Biochemist: The target is the ribonuclease VapC from a Deltaproteobacteria bacterium, with this sequence: MIAFFDTSVHIGLLRGALSPAAVLREVGRAPIRLSPVVASELLRGTSGRTRRTVARLVRRLLPLEPPSWRECWIEAGWLLPRIFPDHEEVGLARLQNDALLALTARHTGAILLSRDAHFAAFRRHVPFALTTLG

The starting design is a 65-residue minibinder: PTANENKIQNLTYHIDDLEAKIIYFTDVLAGMEDQESPEAKEIRRILRTYRRLLKEYKAERKRLQ

Computed backbone of the complex, before any changes:
């Protein structure tokens, strides 16, 4: 099994908001990989030293990708209106990225760790391994 | 032969896991503003343990090869 994190977990660790031991307890023996979706979010959303750290992680961690990005993008289009029929409350780009992460977990069998409660909504519609951190 | 091959595969899995975690937390530690926070100290303890285990697992795999 592989583990991967959404942006909330990476930022939480970098800012000292999450206990490394608590994260590792949930990861177990799974190798940590980096989704290109998350890498893009991190690079776009950070600056200075934090961005330089993110750039190193992007180079040094193995990527996690679904077998077909095409299928995941199309599936996300079907899935999002079912889960969020009124997505004016949540940014469209974030919803799309969350769908791609959920579908990545679905199709790879990897466990997704997140601090974001929105993934519970995805989990009710798509079976994938999810751990929500506080 | 099959037992040795199975043991080498298991060691390789654990080595890959440890290497990825060492890379990740080394980089996270370098990126933290407060190098003396409880979280930074915890990462240092974790890294010491993981580096020791990695060395042991690599040595064991080499003996079997």
């Amino acid at each position: 099994m592989i583990a991967f994190f959404d942006t909330s977990v990476h930022i939480g660790l970098l800012r000292g908001a999450l206990s490394p031991a608590a994260v590792l307890r949930e990861v177990g023996r799974a190798p940590i990989r980096l989704s290109p979706v998350v890498a893009s979010e991190l690079l776009r959303g950070t600056s200075g030293r934090t961005r330089r750290t993110v750039a190193r992680l992007v180079r040094r961690l193995l990527p996690l990708e679904p077998p077909s990005w095409r299928e995941c993008w199309i599936e996300a289009g079907w899935l999002l209106p079912r889960i969020f029929p009124d997505h004016e409350e949540v940014g469209l780009a974030r919803l799309q990225n969350d769908a791609l992460l959920a579908l990545t977990a679905r199709h790879t069998g990897a466990i997704l760790l997140s601090r974001d409660a929105h993934f519970a909504a995805f989990r009710r519609h798509v079976p994938f391994a999810l751990t929500t951190l506080g | 032969p099959t037992a040795n091959e199975n043991k080498i595969q298991n060691l390789t899995y654990h080595i890959d896991d440890l290497e990825a975690k060492i890379i990740y937390f080394t980089d996270v530690l370098a990126g933290m503003e407060d190098q003396e926070s409880p979280e930074a100290k915890e990462i240092r303890r974790i890294l010491r343990t993981y580096r020791r285990l990695l060395k042991e697992y690599k040595a064991e795999r080499k003996r079997l090869q």

Where do they meet?

Structural biologist: Every structure and binding outcome here is computed, not measured. The binder lays two helices over a hydrophobic patch that includes target L13, L14, P20, L24 and L57. Beside it lie target R56 and R60, and a target loop running from G28 to R33. In the first helix, binder Y24 nestles into the patch and hydrogen-bonds to target H10. Each mutant is compared with the baseline, meaning the best design so far.

Biochemist: What comes of D to N at position 17 with A to E at position 20, both in the first helix?

Structural biologist: Predicted binding is improved, and this becomes the baseline. Binder D17 only grazes the target loop, whereas N17 hydrogen-bonds to the backbone of target R29 and rests against P31. An amide can donate a hydrogen bond where a carboxylate cannot, which may help. Binder E20 brushes more of the target than alanine does, including R33 and L62, so either replacement could be responsible.

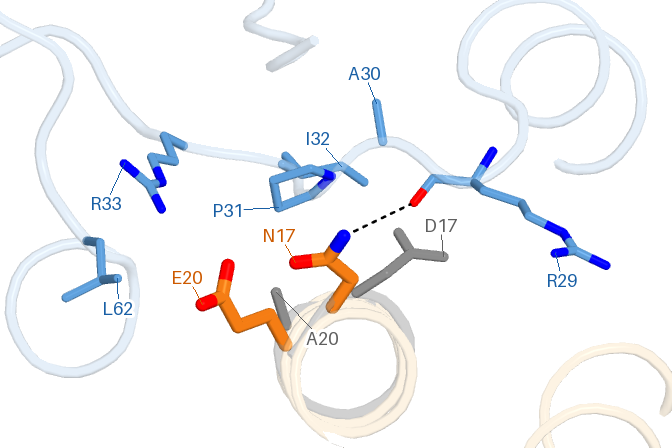
D to N at position 17 and A to E at position 20, with old side chains gray, new ones orange, and target R29 to R33 and L62 blue. Dashes in these pictures mark polar contacts in a single prediction; only those that persist from model to model count as bonds in the text.

Biochemist: And N back to D at position 17, with I to V at position 46 in the second helix?

Structural biologist: That mutant is a poorer predicted binder, so the baseline stays. Binder D17 touches target R29 but gives up the backbone hydrogen bond and the P31 contact. The shorter V46 keeps target L24 and loses P20. Both losses are plausible causes, and new hydrogen bonds from binder Y13 and H14 to target R29 apparently don't compensate.

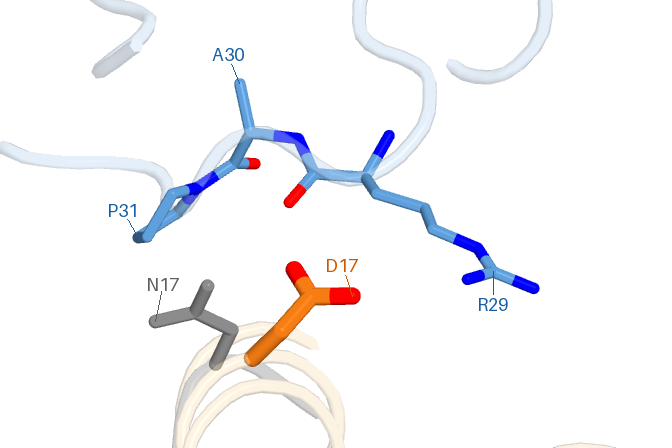
N to D at position 17, beside target R29, A30 and P31.

Biochemist: What about H to E at position 14, in the first helix?

Structural biologist: Predicted binding is essentially unchanged, and the replacement isn't kept. Binder H14 makes only glancing contact with target R29, while E14 forms a salt bridge to it. Perhaps the attraction only just repays the cost of taking water away from both charges.

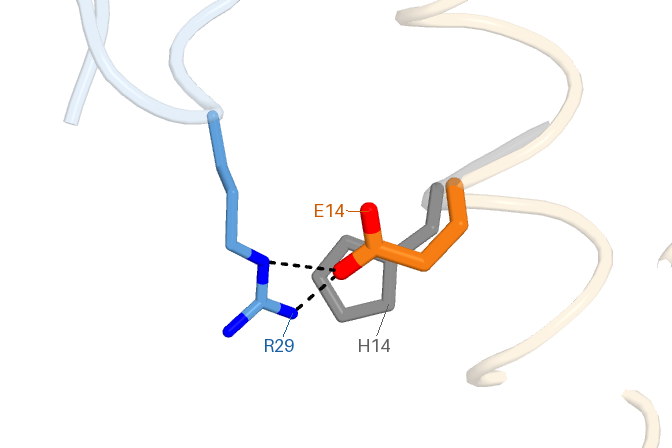
H to E at position 14, beside target R29.

Biochemist: Suppose H to E at position 14 comes with D to I at position 27 and E to Q at position 39.

Structural biologist: The combination outperforms the baseline in silico, and all three are carried forward. Binder E14 again pairs with target R29. Further along that helix, I27 gives up the aspartate's salt bridges to target R56 and R60 but lies against both arginines and L57, whose hydrocarbon portions can suit a nonpolar neighbor. In the second helix, Q39 keeps contact with target G16 and P20 and adds a hydrogen bond to the G16 backbone. Since E14 alone is neutral, the gain probably involves I27, Q39 or both.

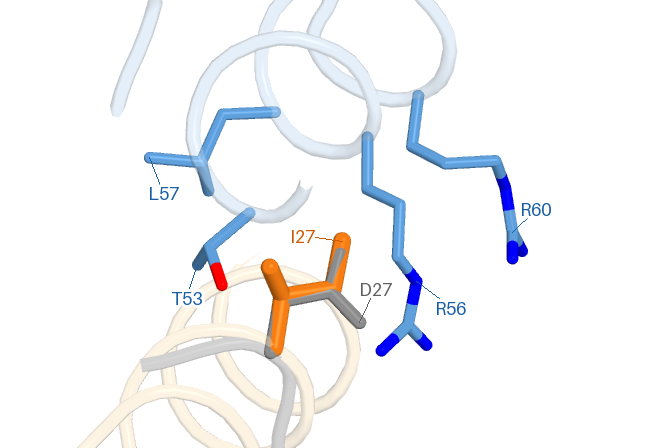
D to I at position 27, with target T53, R56, L57 and R60.

Biochemist: How does M to I at position 32 fare, in the loop between the helices?

Structural biologist: It is predicted to be neutral, so methionine stays. Binder M32 rests on target L14, which the branched isoleucine hardly reaches. Shifts elsewhere, including a hydrogen bond from binder Q39 to the target L13 backbone, may offset that loss.

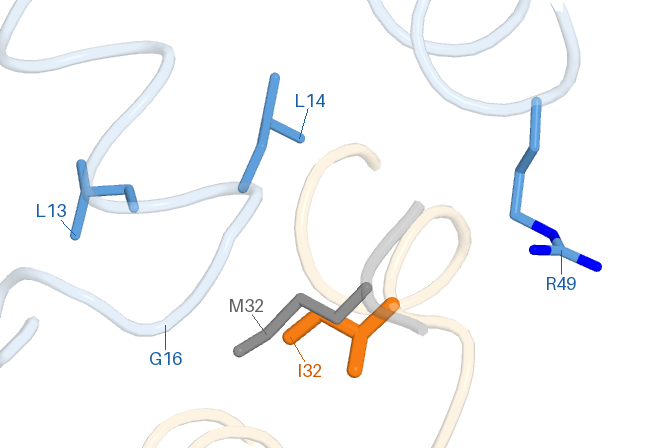
M to I at position 32, near target L13, L14, G16 and R49.

Biochemist: And I to E at position 27 with M to Y at position 32?

Structural biologist: The mutant ties with the baseline in silico and isn't adopted. Binder E27 keeps the isoleucine's contacts with target R56, L57 and R60 and forms salt bridges to both arginines. Binder Y32 retains target L14, adds G16 and hydrogen-bonds to the L13 backbone. So position 27 can accommodate a charge, at least alongside Y32.

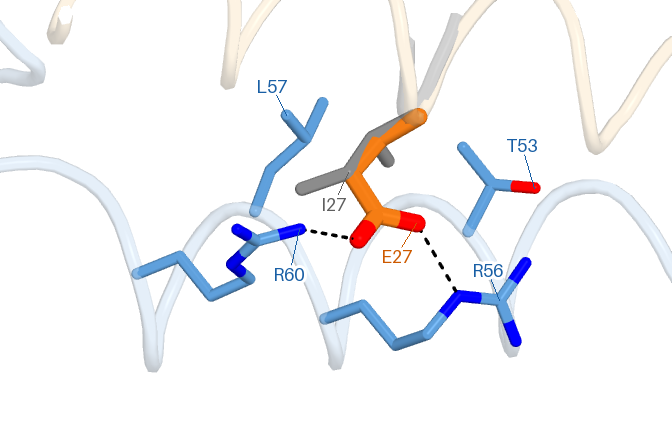
I to E at position 27, with target T53, R56, L57 and R60.

Biochemist: What does K to N at position 21 do, in the first helix?

Structural biologist: It is predicted to stabilize the complex, and it enters the baseline. Binder K21 lies against target L24 and I32 and hydrogen-bonds to the G28 backbone. N21 instead bonds to the backbone of target A30 and I32 and sits against P31 and I32. A short amide that both donates and accepts hydrogen bonds probably suits this exposed backbone. Neighbors adjust too: binder E20 settles against target P31 and L62, and binder F25 trades target L24 for I32.

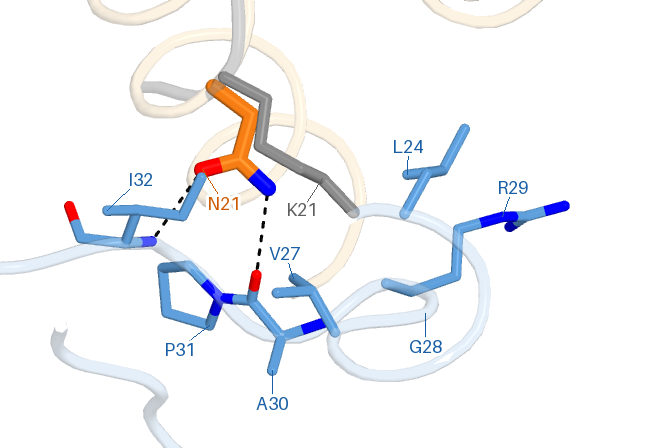
K to N at position 21, with target L24 and V27 to I32.

Biochemist: What about E to D at position 36, in the binder's loop?

Structural biologist: Predicted binding is unchanged, and E36 stays. Neither acid makes lasting contact with the target, which probably explains the indifference.

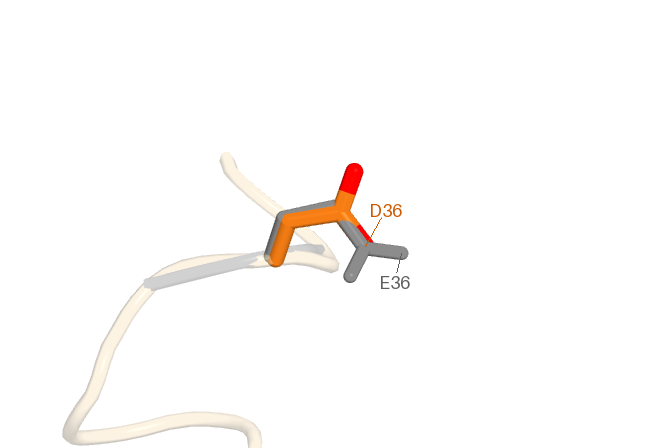
E to D at position 36, with no target residue near enough to draw.

Biochemist: And E to K at position 33 in the loop, with P to K at position 38 in the second helix?

Structural biologist: The pair is predicted to be neutral and is left out. Binder E33 skims target L14 and R49, whereas K33 has no persistent partner, nor does either residue at 38. The backbone of binder G31 gains a hydrogen bond to target R49, without evident benefit.

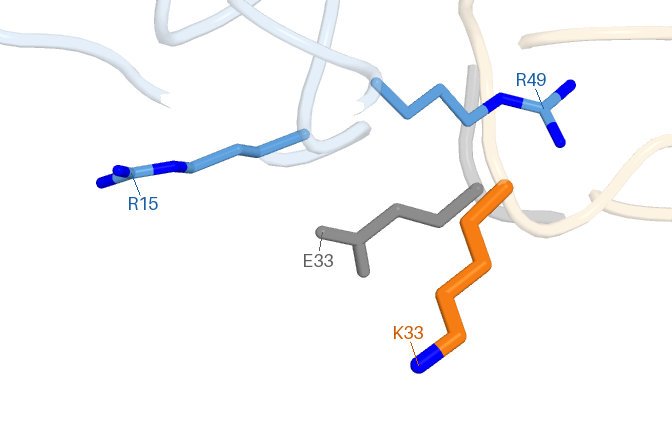
E to K at position 33, near target R15 and R49.

Biochemist: Take K to R at position 7, Y to Q at position 13 and P to K at position 38 together.

Structural biologist: This is about as good a predicted binder as the baseline, which stands. In the first helix, Q13 loses the tyrosine's faint contact with target M1, apparently a dispensable one. Binder positions 7 and 38 don't engage the target before or after.

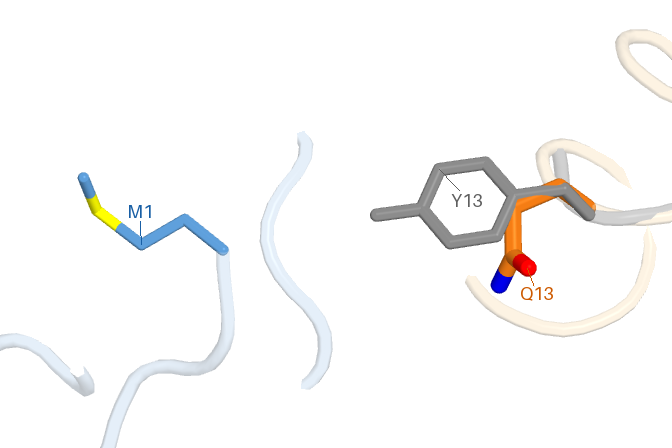
Y to Q at position 13, near target M1.

Biochemist: And K to R at position 7 alone?

Structural biologist: It is neutral in silico and isn't retained. It exchanges one positive side chain for another early in the first helix, where neither holds on to the target.

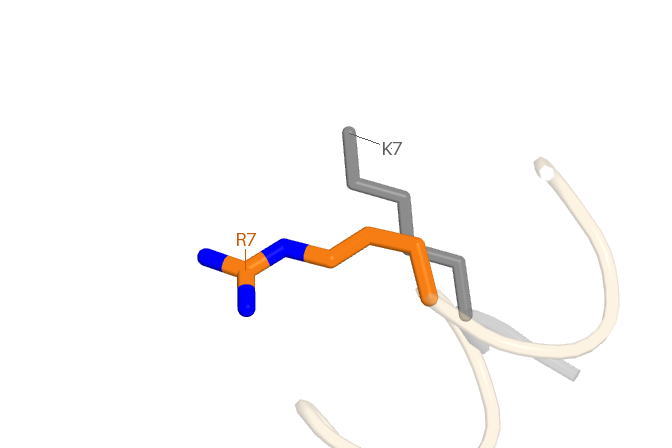
K to R at position 7, with no target residue within drawing range.

Biochemist: What happens with N to R at position 4 and I to V at position 43?

Structural biologist: Predicted binding stays about level, so neither is kept. Binder position 4 is outside the interface either way, and V43 in the second helix still meets target P20, as isoleucine does. Elsewhere, binder E33 gains contacts with target L14 and R15, while binder V28 loses target L13 and binder M32 loses target L14, perhaps an even trade.

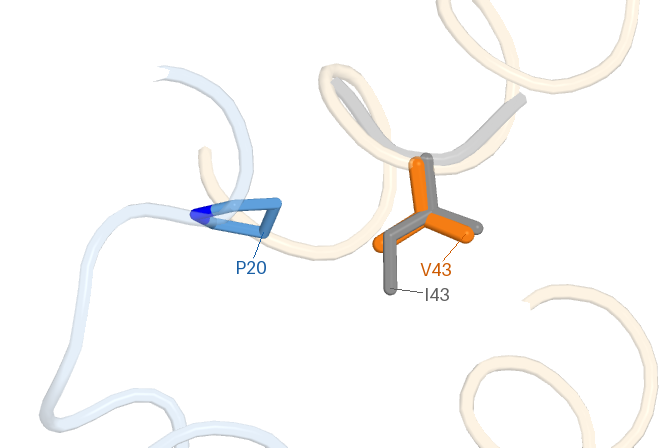
I to V at position 43, beside target P20.

Biochemist: How about K to R at position 7 with E to K at position 33?

Structural biologist: The mutant matches the baseline in silico and doesn't displace it. Binder position 7 remains out of contact, and K33 drops the glutamate's light touch on target L14 and R49.

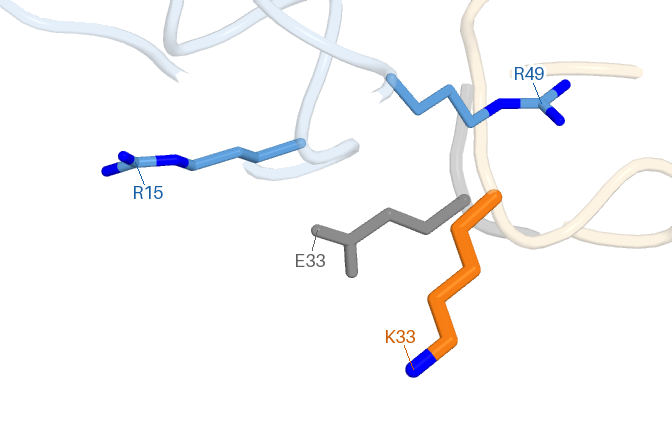
E to K at position 33, with target R15 and R49.

Biochemist: And E to K at position 33 by itself?

Structural biologist: That is also predicted to be neutral, and E33 remains. The same marginal contacts disappear. Since even a charge reversal is tolerated, the glutamate's approach to target R49 seems to contribute little.

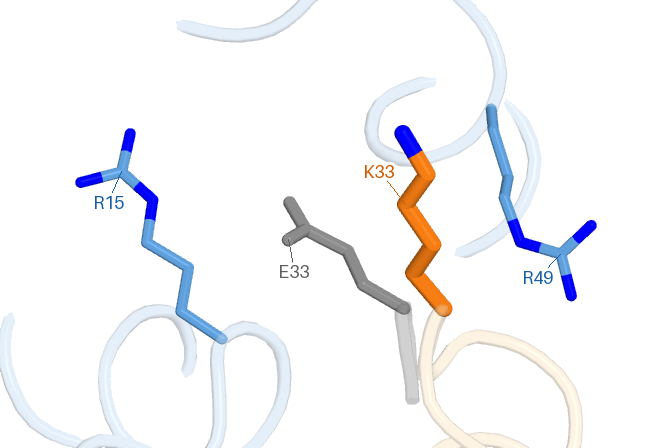
E to K at position 33, shown alongside target R15 and R49.

Biochemist: What about P to K at position 38 by itself?

Structural biologist: Predicted binding is unchanged, so proline stays. Neither residue settles against the target, and freeing the backbone from proline's ring has no evident effect.

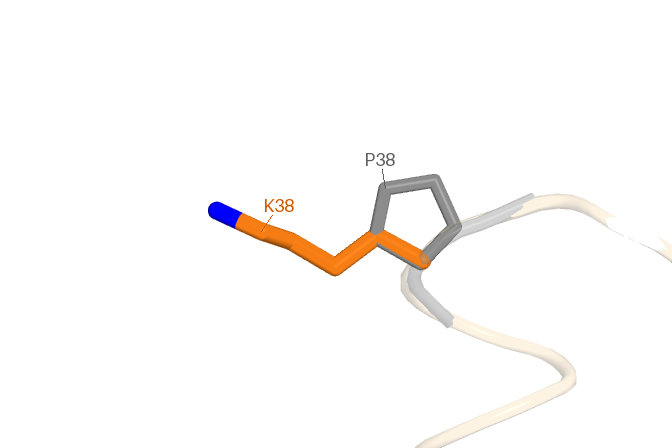
P to K at position 38, with no target residue close enough to show.

Biochemist: What follows from N to A at position 21, I to D at position 27 and Q to K at position 39?

Structural biologist: Predicted binding is greatly reduced, and the baseline holds. Binder A21 loses all the asparagine's contacts with the target loop, and binder E20 slips from target P31 and L62. Binder D27 keeps the isoleucine's neighbors and adds a salt bridge to target R60. Binder K39 preserves the bond to the target G16 backbone and also reaches L18 and S19. Losing N21 is the likeliest cause, though the replacements aren't tested separately.

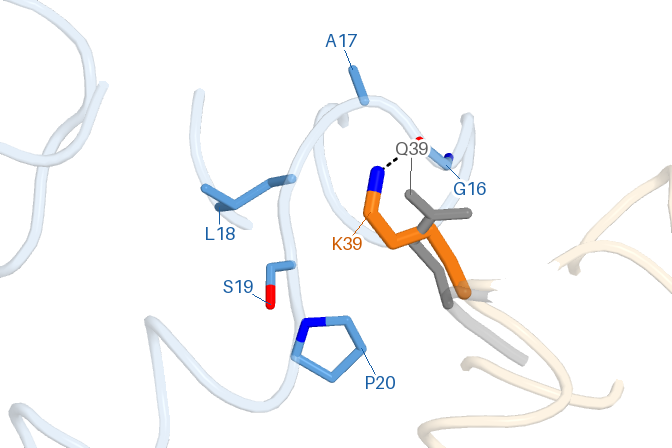
Q to K at position 39, with target G16 to P20.

Biochemist: And N to R at position 21 with I to V at position 27?

Structural biologist: The pair is predicted to be deleterious and is dropped. Binder R21 hydrogen-bonds to the backbone of target R29 and A30, but lacks the asparagine's bond to I32 and its contact with P31. The smaller V27 keeps target R56 and L57 and loses R60. Either change could account for the decline.

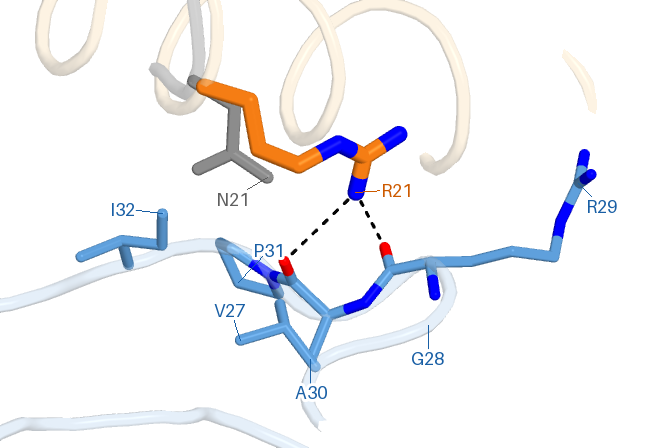
N to R at position 21, with target V27 to I32.

Biochemist: Which design is best overall?

Structural biologist: The one carrying E14, N17, E20, N21, I27 and Q39. It is a far better predicted binder than the start, with a confidently modelled interface: PTANENKIQNLTYEIDNLEENIIYFTIVLAGMEDQESPQAKEIRRILRTYRRLLKEYKAERKRLQ

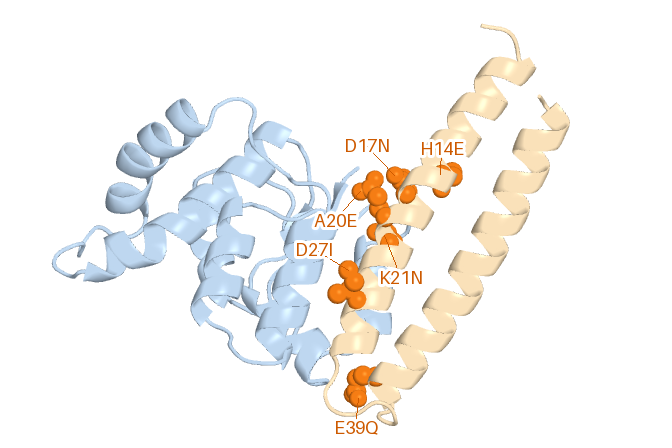
The whole final complex, with the target pale blue, the binder pale orange and side chains that differ from the start as orange spheres.

Biochemist: So what does this target want from a binder?

Structural biologist: The predictions favor a hydrophobic core edged with amides that can bond to the target's loop backbone. Binder Y24 sits among target F5, H10, L13, I32, L57 and L61, while binder F25, V28, I43, I46 and Y50 cover adjoining nonpolar surface. Most of those are never varied, so their importance is inferred from contacts.

The clearest preference is asparagine at binder position 21, facing target A30 and I32. Binder N17 and E20 by target P31 and R33, I27 against target R56, L57 and R60, and Q39 at target G16 are favored too, though only as parts of combinations. The salt bridge from binder E14 brings no predicted gain alone, and the replacements tried at binder positions 4, 7, 13, 32, 33, 36, 38 and 43 seem to matter little. The predictions argue against combinations that give up the amide at 17 or 21 while trimming nonpolar side chains at 46 or 27.